Student: The target is a PadR family transcriptional regulator from Pseudomonadota.

Target sequence: MKMSQSGLLVLKVFLEHASAPIYGYTLMQAAGISSGTLYPLLARFEAEGLLTSAWETSDPAKAGRPRRRLYRMTAHGTRVATEVLSQLRGGVLV

Starting minibinder: MDRREIIRRQYERQLEQALDRFKEAIARAEAAGEDVEEVFREMRRFFRERQRIYERQLRELDASQ

Modelled complex:
């Protein structure tokens, strides 16, 4: 798969968060990319099995806010990200 | 919750809901053998425009304060 600079930035953010779930807005801020770039990448990565997403399961009343979408890198995505980024000297692009 | 945070959360919700719609469009294009890359181009245009609108809303909020 050909990987754009923005794609690499997103993968690096996930690895920096130990592949823990991340909100979409947090991804935009951490990767420094626009929604017009981020969301097509998220859709492509999910279609390729690199990540999954789901609405958070927290109780909105207890949390004091509406549910948000969480993105999580899969085991396959972690392996791909690690391999691609190691070839580029550990995230020199970020 | 202040007005800025309300606007931000509405924007985020709109982005996430639109992503679900586009994921369905990608699946339909793949099943039909159509140009999936056109769907991704359409997604980029859509989300870029939503961000411009969001940023305008924030500027208007700041100007009203």
């Amino acid at each position: 798969m050909k990987m754009s600079q923005s794609g690499l930035l997103v993968l690096k953010v996930f690895l920096e968060h130990a592949s823990a779930p991340i909100y979409g807005y947090t991804l935009m801020q951490a990767a420094g990319i626009s929604s017009g770039t981020l969301y097509p990448l998220l859709a492509r990565f999910e279609a390729e099995g690199l990540l999954t997403s789901a609405w958070e399961t927290s109780d909105p009343a207890k949390a004091g806010r509406p549910r948000r979408r969480l993105y999580r890198m899969t085991a396959h995505g972690t392996r791909v990200a690690t391999e691609v980024l190691s070839q580029l000297r550990g995230g020199v692009l970020v | 919750m202040d007005r800025r945070e309300i606007i931000r959360r509405q924007y985020e919700r709109q982005l996430e809901q639109a992503l679900d719609r586009f994921k369905e469009a990608i699946a339909r294009a793949e099943a039909a053998g159509e140009d999936v890359e056109e769907v991704f181009r359409e997604m980029r245009r859509f989300f870029r425009e939503r961000q411009r609108i969001y940023e305008r809303q924030l500027r208007e909020l700041d100007a009203s304060q």

Tutor: Every structure and binding outcome here is computed, with no experiment behind it.

Student: The first round puts isoleucine in place of the binder's Leu15, which rests against the target's Ser35 and Tyr39. How does it bind compared with the starting design?

Tutor: More weakly, by prediction, with no reliable placement on the target. Branching next to the backbone may fit poorly here. Leucine stays.

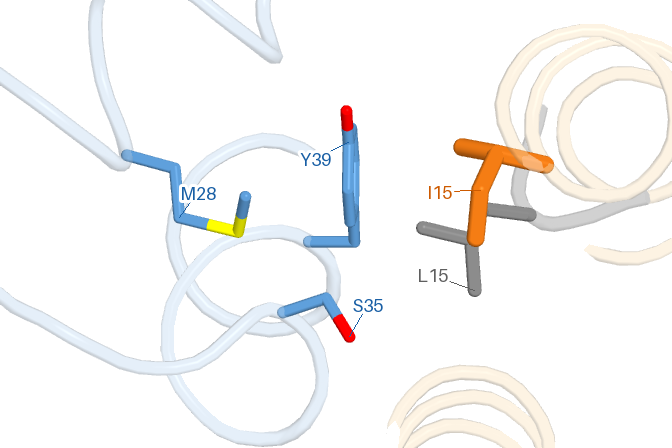
Isoleucine in place of Leu15 near Ser35 and Tyr39, with the old side chain gray, the new orange and target residues blue. In every panel, a dashed line is a polar contact in that particular model; the description keeps to bonds found in a majority of the models.

Student: Does tyrosine in place of Phe40, which contacts the target's Pro40, Ala43 and Arg44 from the second helix, bind more tightly?

Tutor: Yes, it is predicted to, and it becomes the running best. The ring keeps Ala43 and Arg44 but leaves Pro40. Its hydroxyl may suit this partly polar patch, though no new hydrogen bond appears.

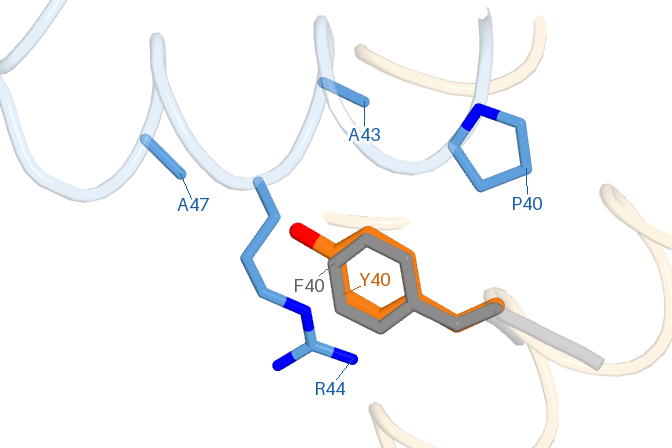
Tyrosine in place of Phe40, with the target's Pro40, Ala43 and Arg44.

Student: Would asparagine in place of Leu15, beside the target's Ser35 and Tyr39, help or hurt?

Tutor: Help, the model says, so we keep it. Asn15 touches only Tyr39, while the binder's Tyr40 now reaches the target's Pro40. Unlike isoleucine, asparagine branches where leucine does, which may preserve the fit without really explaining the gain.

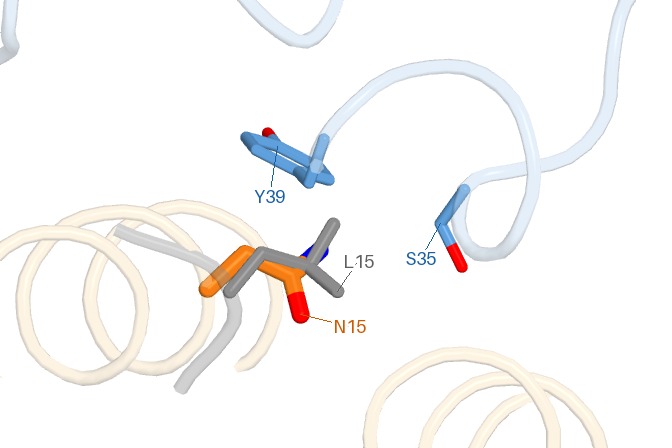
Asparagine in place of Leu15, with the target's Ser35 and Tyr39.

Student: Glu12 lies against the target's Tyr25. With aspartate in its place, does the binder retain less affinity?

Tutor: Yes, less is expected. Asp12 still touches Tyr25, but the binder's Tyr11 no longer does. The shorter side chain may disturb packing around that ring.

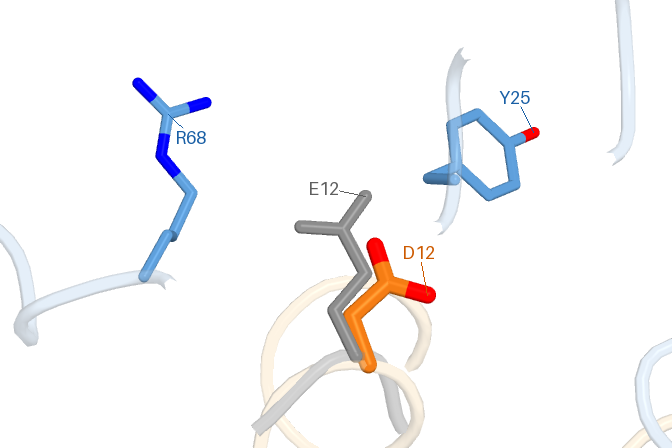
Aspartate in place of Glu12, with the target's Tyr25 and Arg68.

Student: Glu37 forms a salt bridge with the target's Arg44. Would aspartate in its place bind weaker or stronger?

Tutor: Probably neither; the predictions are roughly equal, and Glu37 stays. Asp37 makes no lasting target contact, suggesting the bridge contributes little.

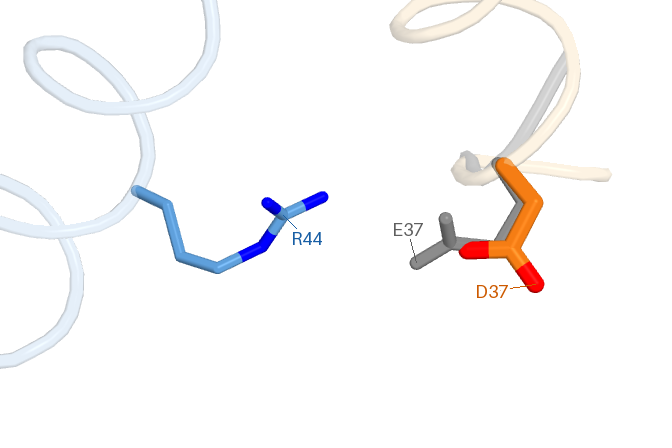
Aspartate in place of Glu37, with the target's Arg44.

Student: Glu16, on the first helix, hydrogen-bonds to the target's Tyr39 and Tyr71 and also touches Trp55 and Arg69. Does tyrosine in its place improve recognition?

Tutor: No, predicted recognition worsens sharply. Tyr16 finds a hydrogen bond to the target's Tyr25 backbone but loses both original ones, apparently a poor trade.

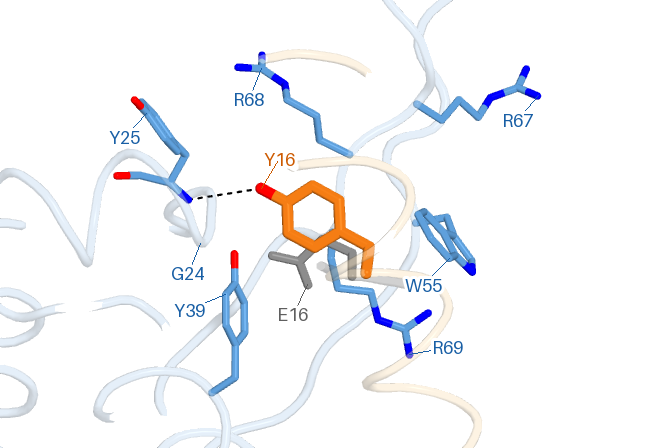
Tyrosine in place of Glu16, with the target's Tyr25, Tyr39, Trp55 and Arg69.

Student: Describe binding with isoleucine in place of that same hydrogen-bonding Glu16.

Tutor: It is modelled as far weaker than the running best. Ile16 touches only the target's Trp55 and Arg69. A hydrocarbon offers the tyrosine hydroxyls no partner, which probably explains the loss.

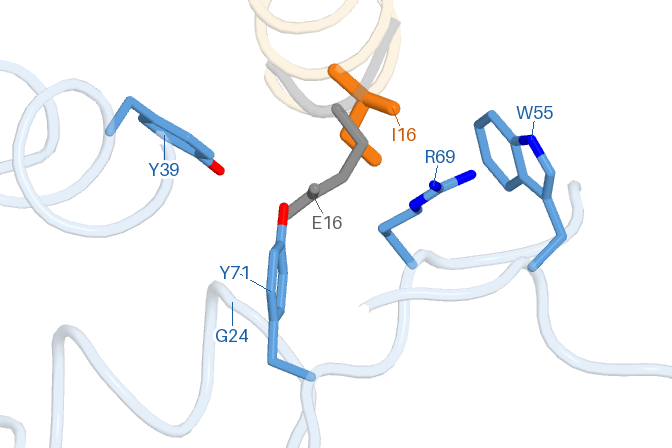
Isoleucine in place of Glu16, with the target's Tyr39, Trp55, Arg69 and Tyr71.

Student: Lys23 pairs with the target's Glu46 but sits near the like-charged Arg69. Does leucine in its place bind more tightly?

Tutor: No, predicted binding is much weaker, and the model cannot settle on a pose. The salt bridge plausibly matters more than any repulsion.

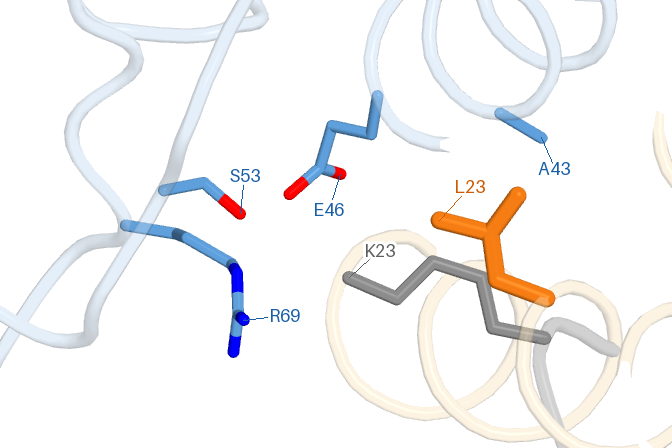
Leucine in place of Lys23, overlaid on the earlier pose, with the target's Glu46 and Arg69.

Student: Would glutamate in place of Asn15, which touches the target's Tyr39, help or hurt?

Tutor: Hurt considerably, by prediction, leaving the docking uncertain. Since leucine and asparagine both work here, the extra length or charge may be the problem.

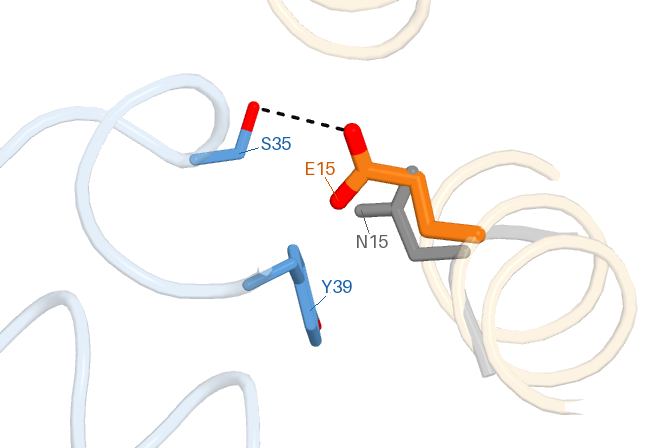
Glutamate in place of Asn15, with the target's Ser35 and Tyr39.

Student: Met43 sits against the target's Pro40 and Ala43. Does aspartate in its place leave less affinity?

Tutor: Yes, far less is predicted, and no trustworthy pose emerges. Pressing a charge against those nonpolar residues would likely cost it water with nothing in return.

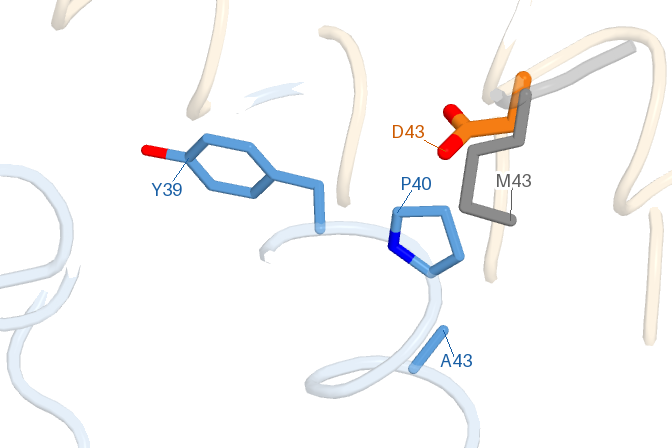
Aspartate in place of Met43, overlaid on the earlier pose, with the target's Tyr39, Pro40 and Ala43.

Student: Would histidine in place of Glu16, partner to the target's Tyr39 and Tyr71, bind weaker or stronger?

Tutor: Weaker, most likely, though the computed drop is smaller than with tyrosine or isoleucine. His16 keeps the packing and the hydrogen bond to Tyr71, but loses the bond to Tyr39. Both bonds seem to count, so glutamate stays.

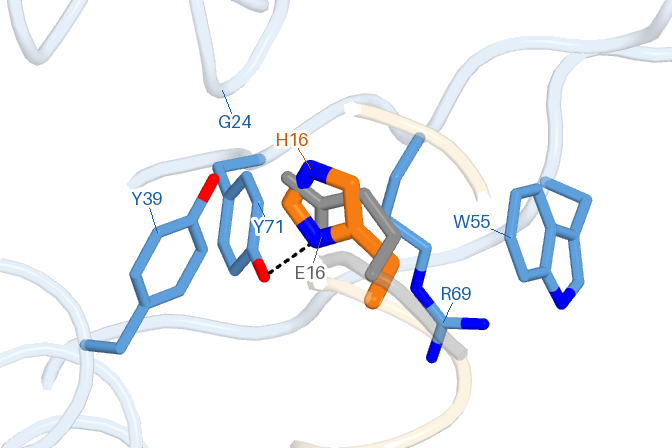
Histidine in place of Glu16, with the target's Tyr39, Trp55, Arg69 and Tyr71.

Student: Leu19, on the first helix, contacts the target's Tyr39 and Tyr71. Does tyrosine in its place improve recognition?

Tutor: Yes, predicted recognition improves greatly, giving a new running best. Tyr19 keeps those contacts and adds Leu42, Ala43 and Arg69, with hydrogen bonds to Glu46 and the backbone of Leu42 and Ala43. The ring probably fills space that leucine leaves empty.

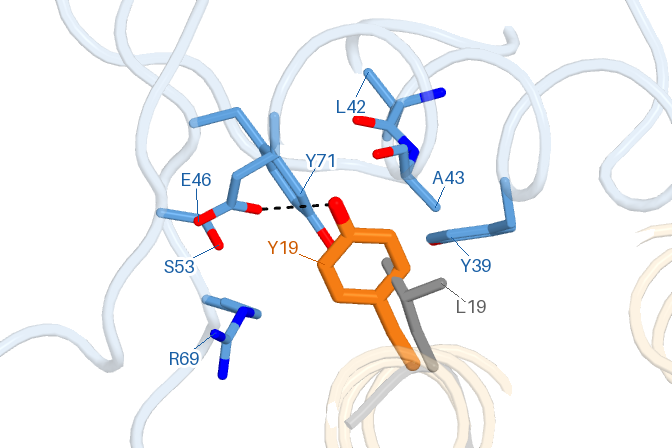
Tyrosine in place of Leu19, with the target's Tyr39, Leu42, Ala43, Glu46, Arg69 and Tyr71.

Student: Phe47 leans on the target's Ser35 and Tyr39, with a backbone hydrogen bond to Ser35. How does serine in its place compare?

Tutor: It is expected to bind far more weakly. Ser47 touches Ser35 but loses the hydrogen bond and the Tyr39 contact. It seems too small to cover this surface.

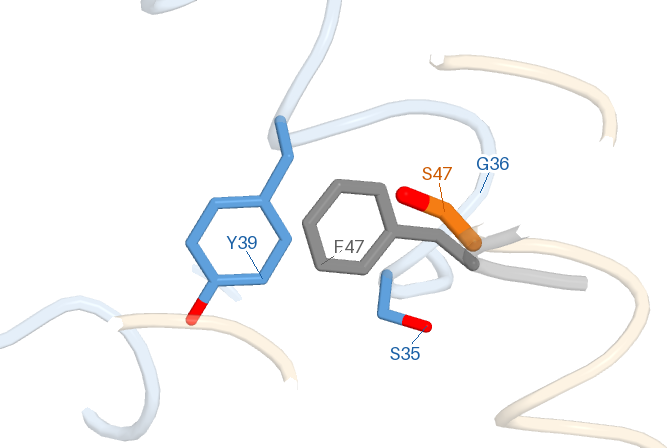
Serine in place of Phe47, with the target's Ser35, Gly36 and Tyr39.

Student: Tyr19 nestles among the target's Tyr39, Leu42, Ala43, Arg69 and Tyr71. Does aspartate in its place bind more tightly?

Tutor: No, computed binding is much weaker. The binder docks differently, with Asp19 meeting the target's His76 and Arg79. A short acid presumably cannot fill the original pocket and may be repelled by the target's Glu46.

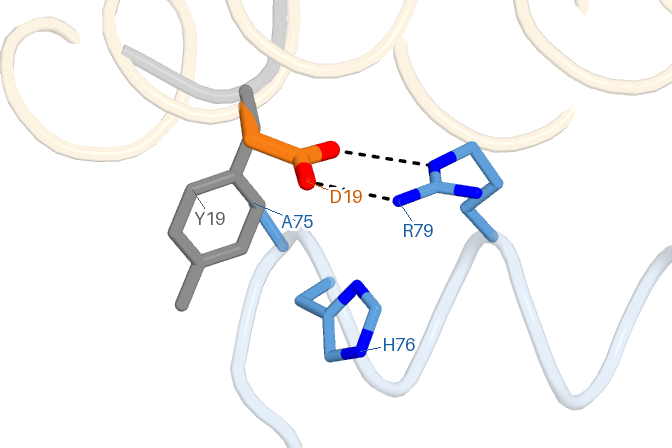
Aspartate in place of Tyr19, with the earlier binder overlaid on the variant's pose, near the target's His76 and Arg79.

Student: Gln51 touches the target's Ser34 and hydrogen-bonds to Ser35. Would tyrosine in its place help or hurt?

Tutor: Neither, really, in the prediction, so Gln51 stays. Tyr51 keeps only Ser34. New packing by the binder's Tyr11 and Tyr54, on the target's Met28 and Tyr25 respectively, may offset the lost bonds.

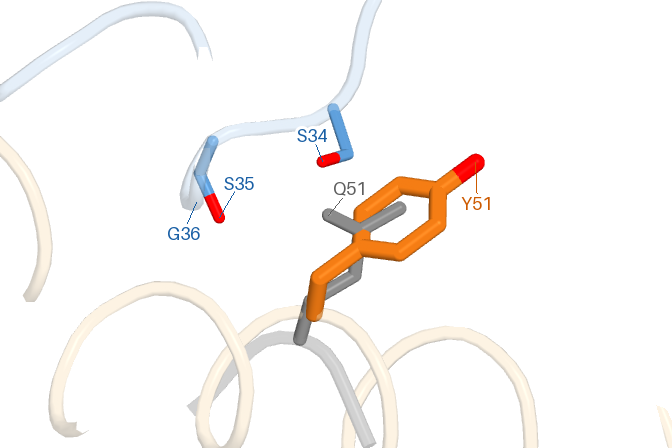
Tyrosine in place of Gln51, with the target's Ser34, Ser35 and Gly36.

Student: Does arginine in place of Glu12, against the target's Tyr25, leave less affinity?

Tutor: Yes, much less is predicted, with no dependable pose. The target's nearby Arg68 may repel it. Since aspartate also falls short, both length and charge seem to matter.

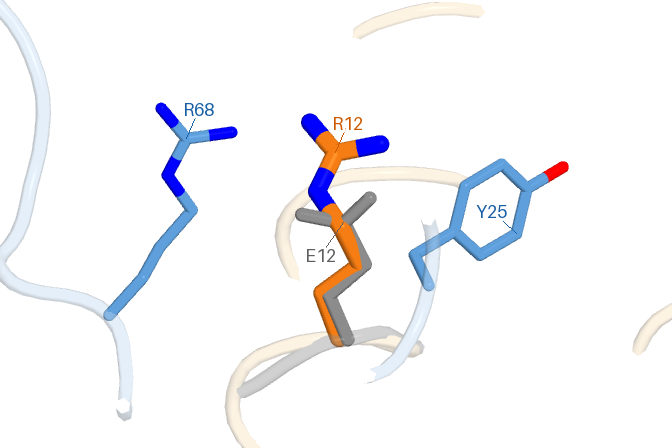
Arginine in place of Glu12, overlaid on the earlier pose, with the target's Tyr25 and Arg68.

Student: Tyr19 both packs into its pocket and hydrogen-bonds to the target's Leu42, Ala43 and Glu46. Would phenylalanine in its place bind weaker or stronger?

Tutor: Probably neither; they are modelled as about equal, and tyrosine stays. Phe19 keeps all the packing without those hydrogen bonds, suggesting that the ring supplies most of the advantage over leucine.

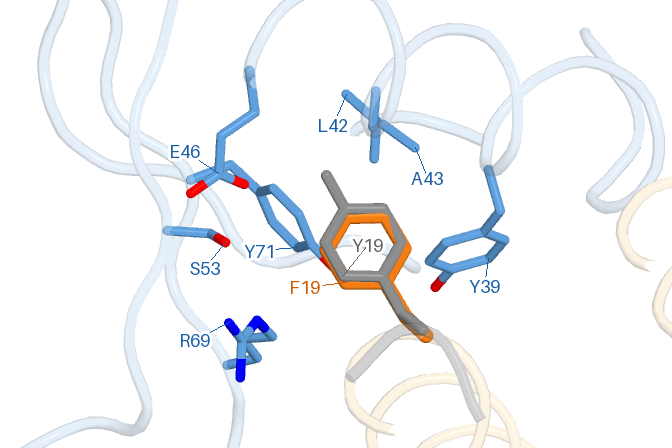
Phenylalanine in place of Tyr19, with the target's Tyr39, Leu42, Ala43, Glu46 and Tyr71.

Student: Gln17 touches the target's Trp55. Does asparagine in its place improve recognition?

Tutor: No, predicted recognition is essentially unaffected, so Gln17 stays. Asn17 still touches Trp55, so either amide seems to serve.

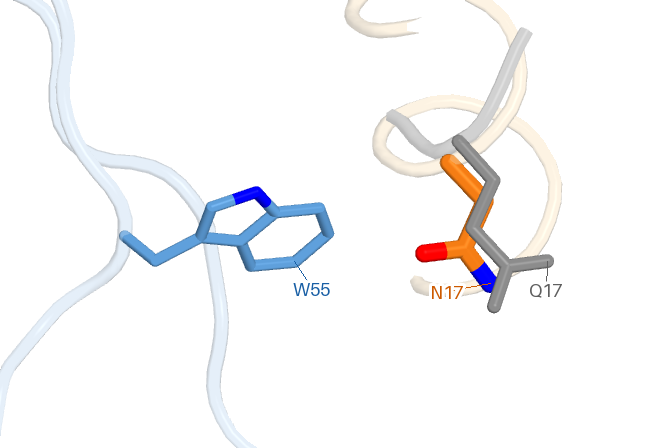
Asparagine in place of Gln17, with the target's Trp55.

Student: Which design is best overall?

Tutor: The one with three mutations: tyrosine in place of Phe40, asparagine in place of Leu15 and tyrosine in place of Leu19. It is predicted to bind far better than the starting design, with a confidently modelled interface.

Its sequence is: MDRREIIRRQYERQNEQAYDRFKEAIARAEAAGEDVEEVYREMRRFFRERQRIYERQLRELDASQ

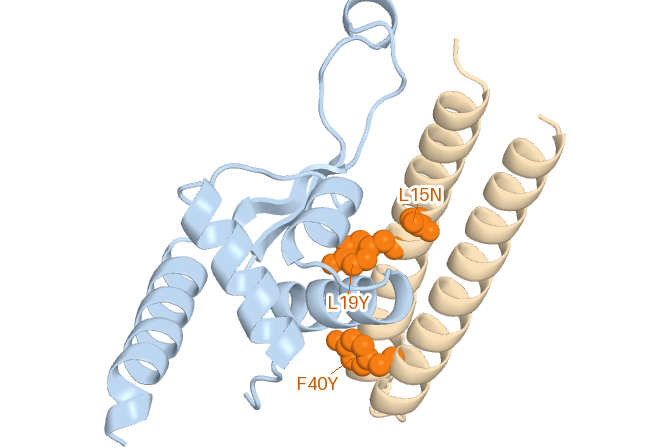
The whole final complex, with the target pale blue, the binder pale orange and the changed side chains as orange spheres.

Student: What does this target want from a binder?

Tutor: The predictions favor surrounding the target's Tyr39 from both helices. The first needs an aromatic ring at binder position 19, Glu16 to hydrogen-bond with the target's Tyr39 and Tyr71, and a compact, neutral asparagine at 15. On either side, Glu12 suits the target's Tyr25, and Lys23 pairs with its Glu46.

On the second helix, they favor the bulk of Phe47, nonpolar Met43 against the target's Pro40 and Ala43, and tyrosine at 40. Binder positions 17, 37 and 51 tolerate the changes tried.

They disfavor acids at 15, 19 and 43, isoleucine at 15, a shorter or positive side chain at 12, and giving up the hydrogen bonds of Glu16, the charge of Lys23 or the ring of Phe47.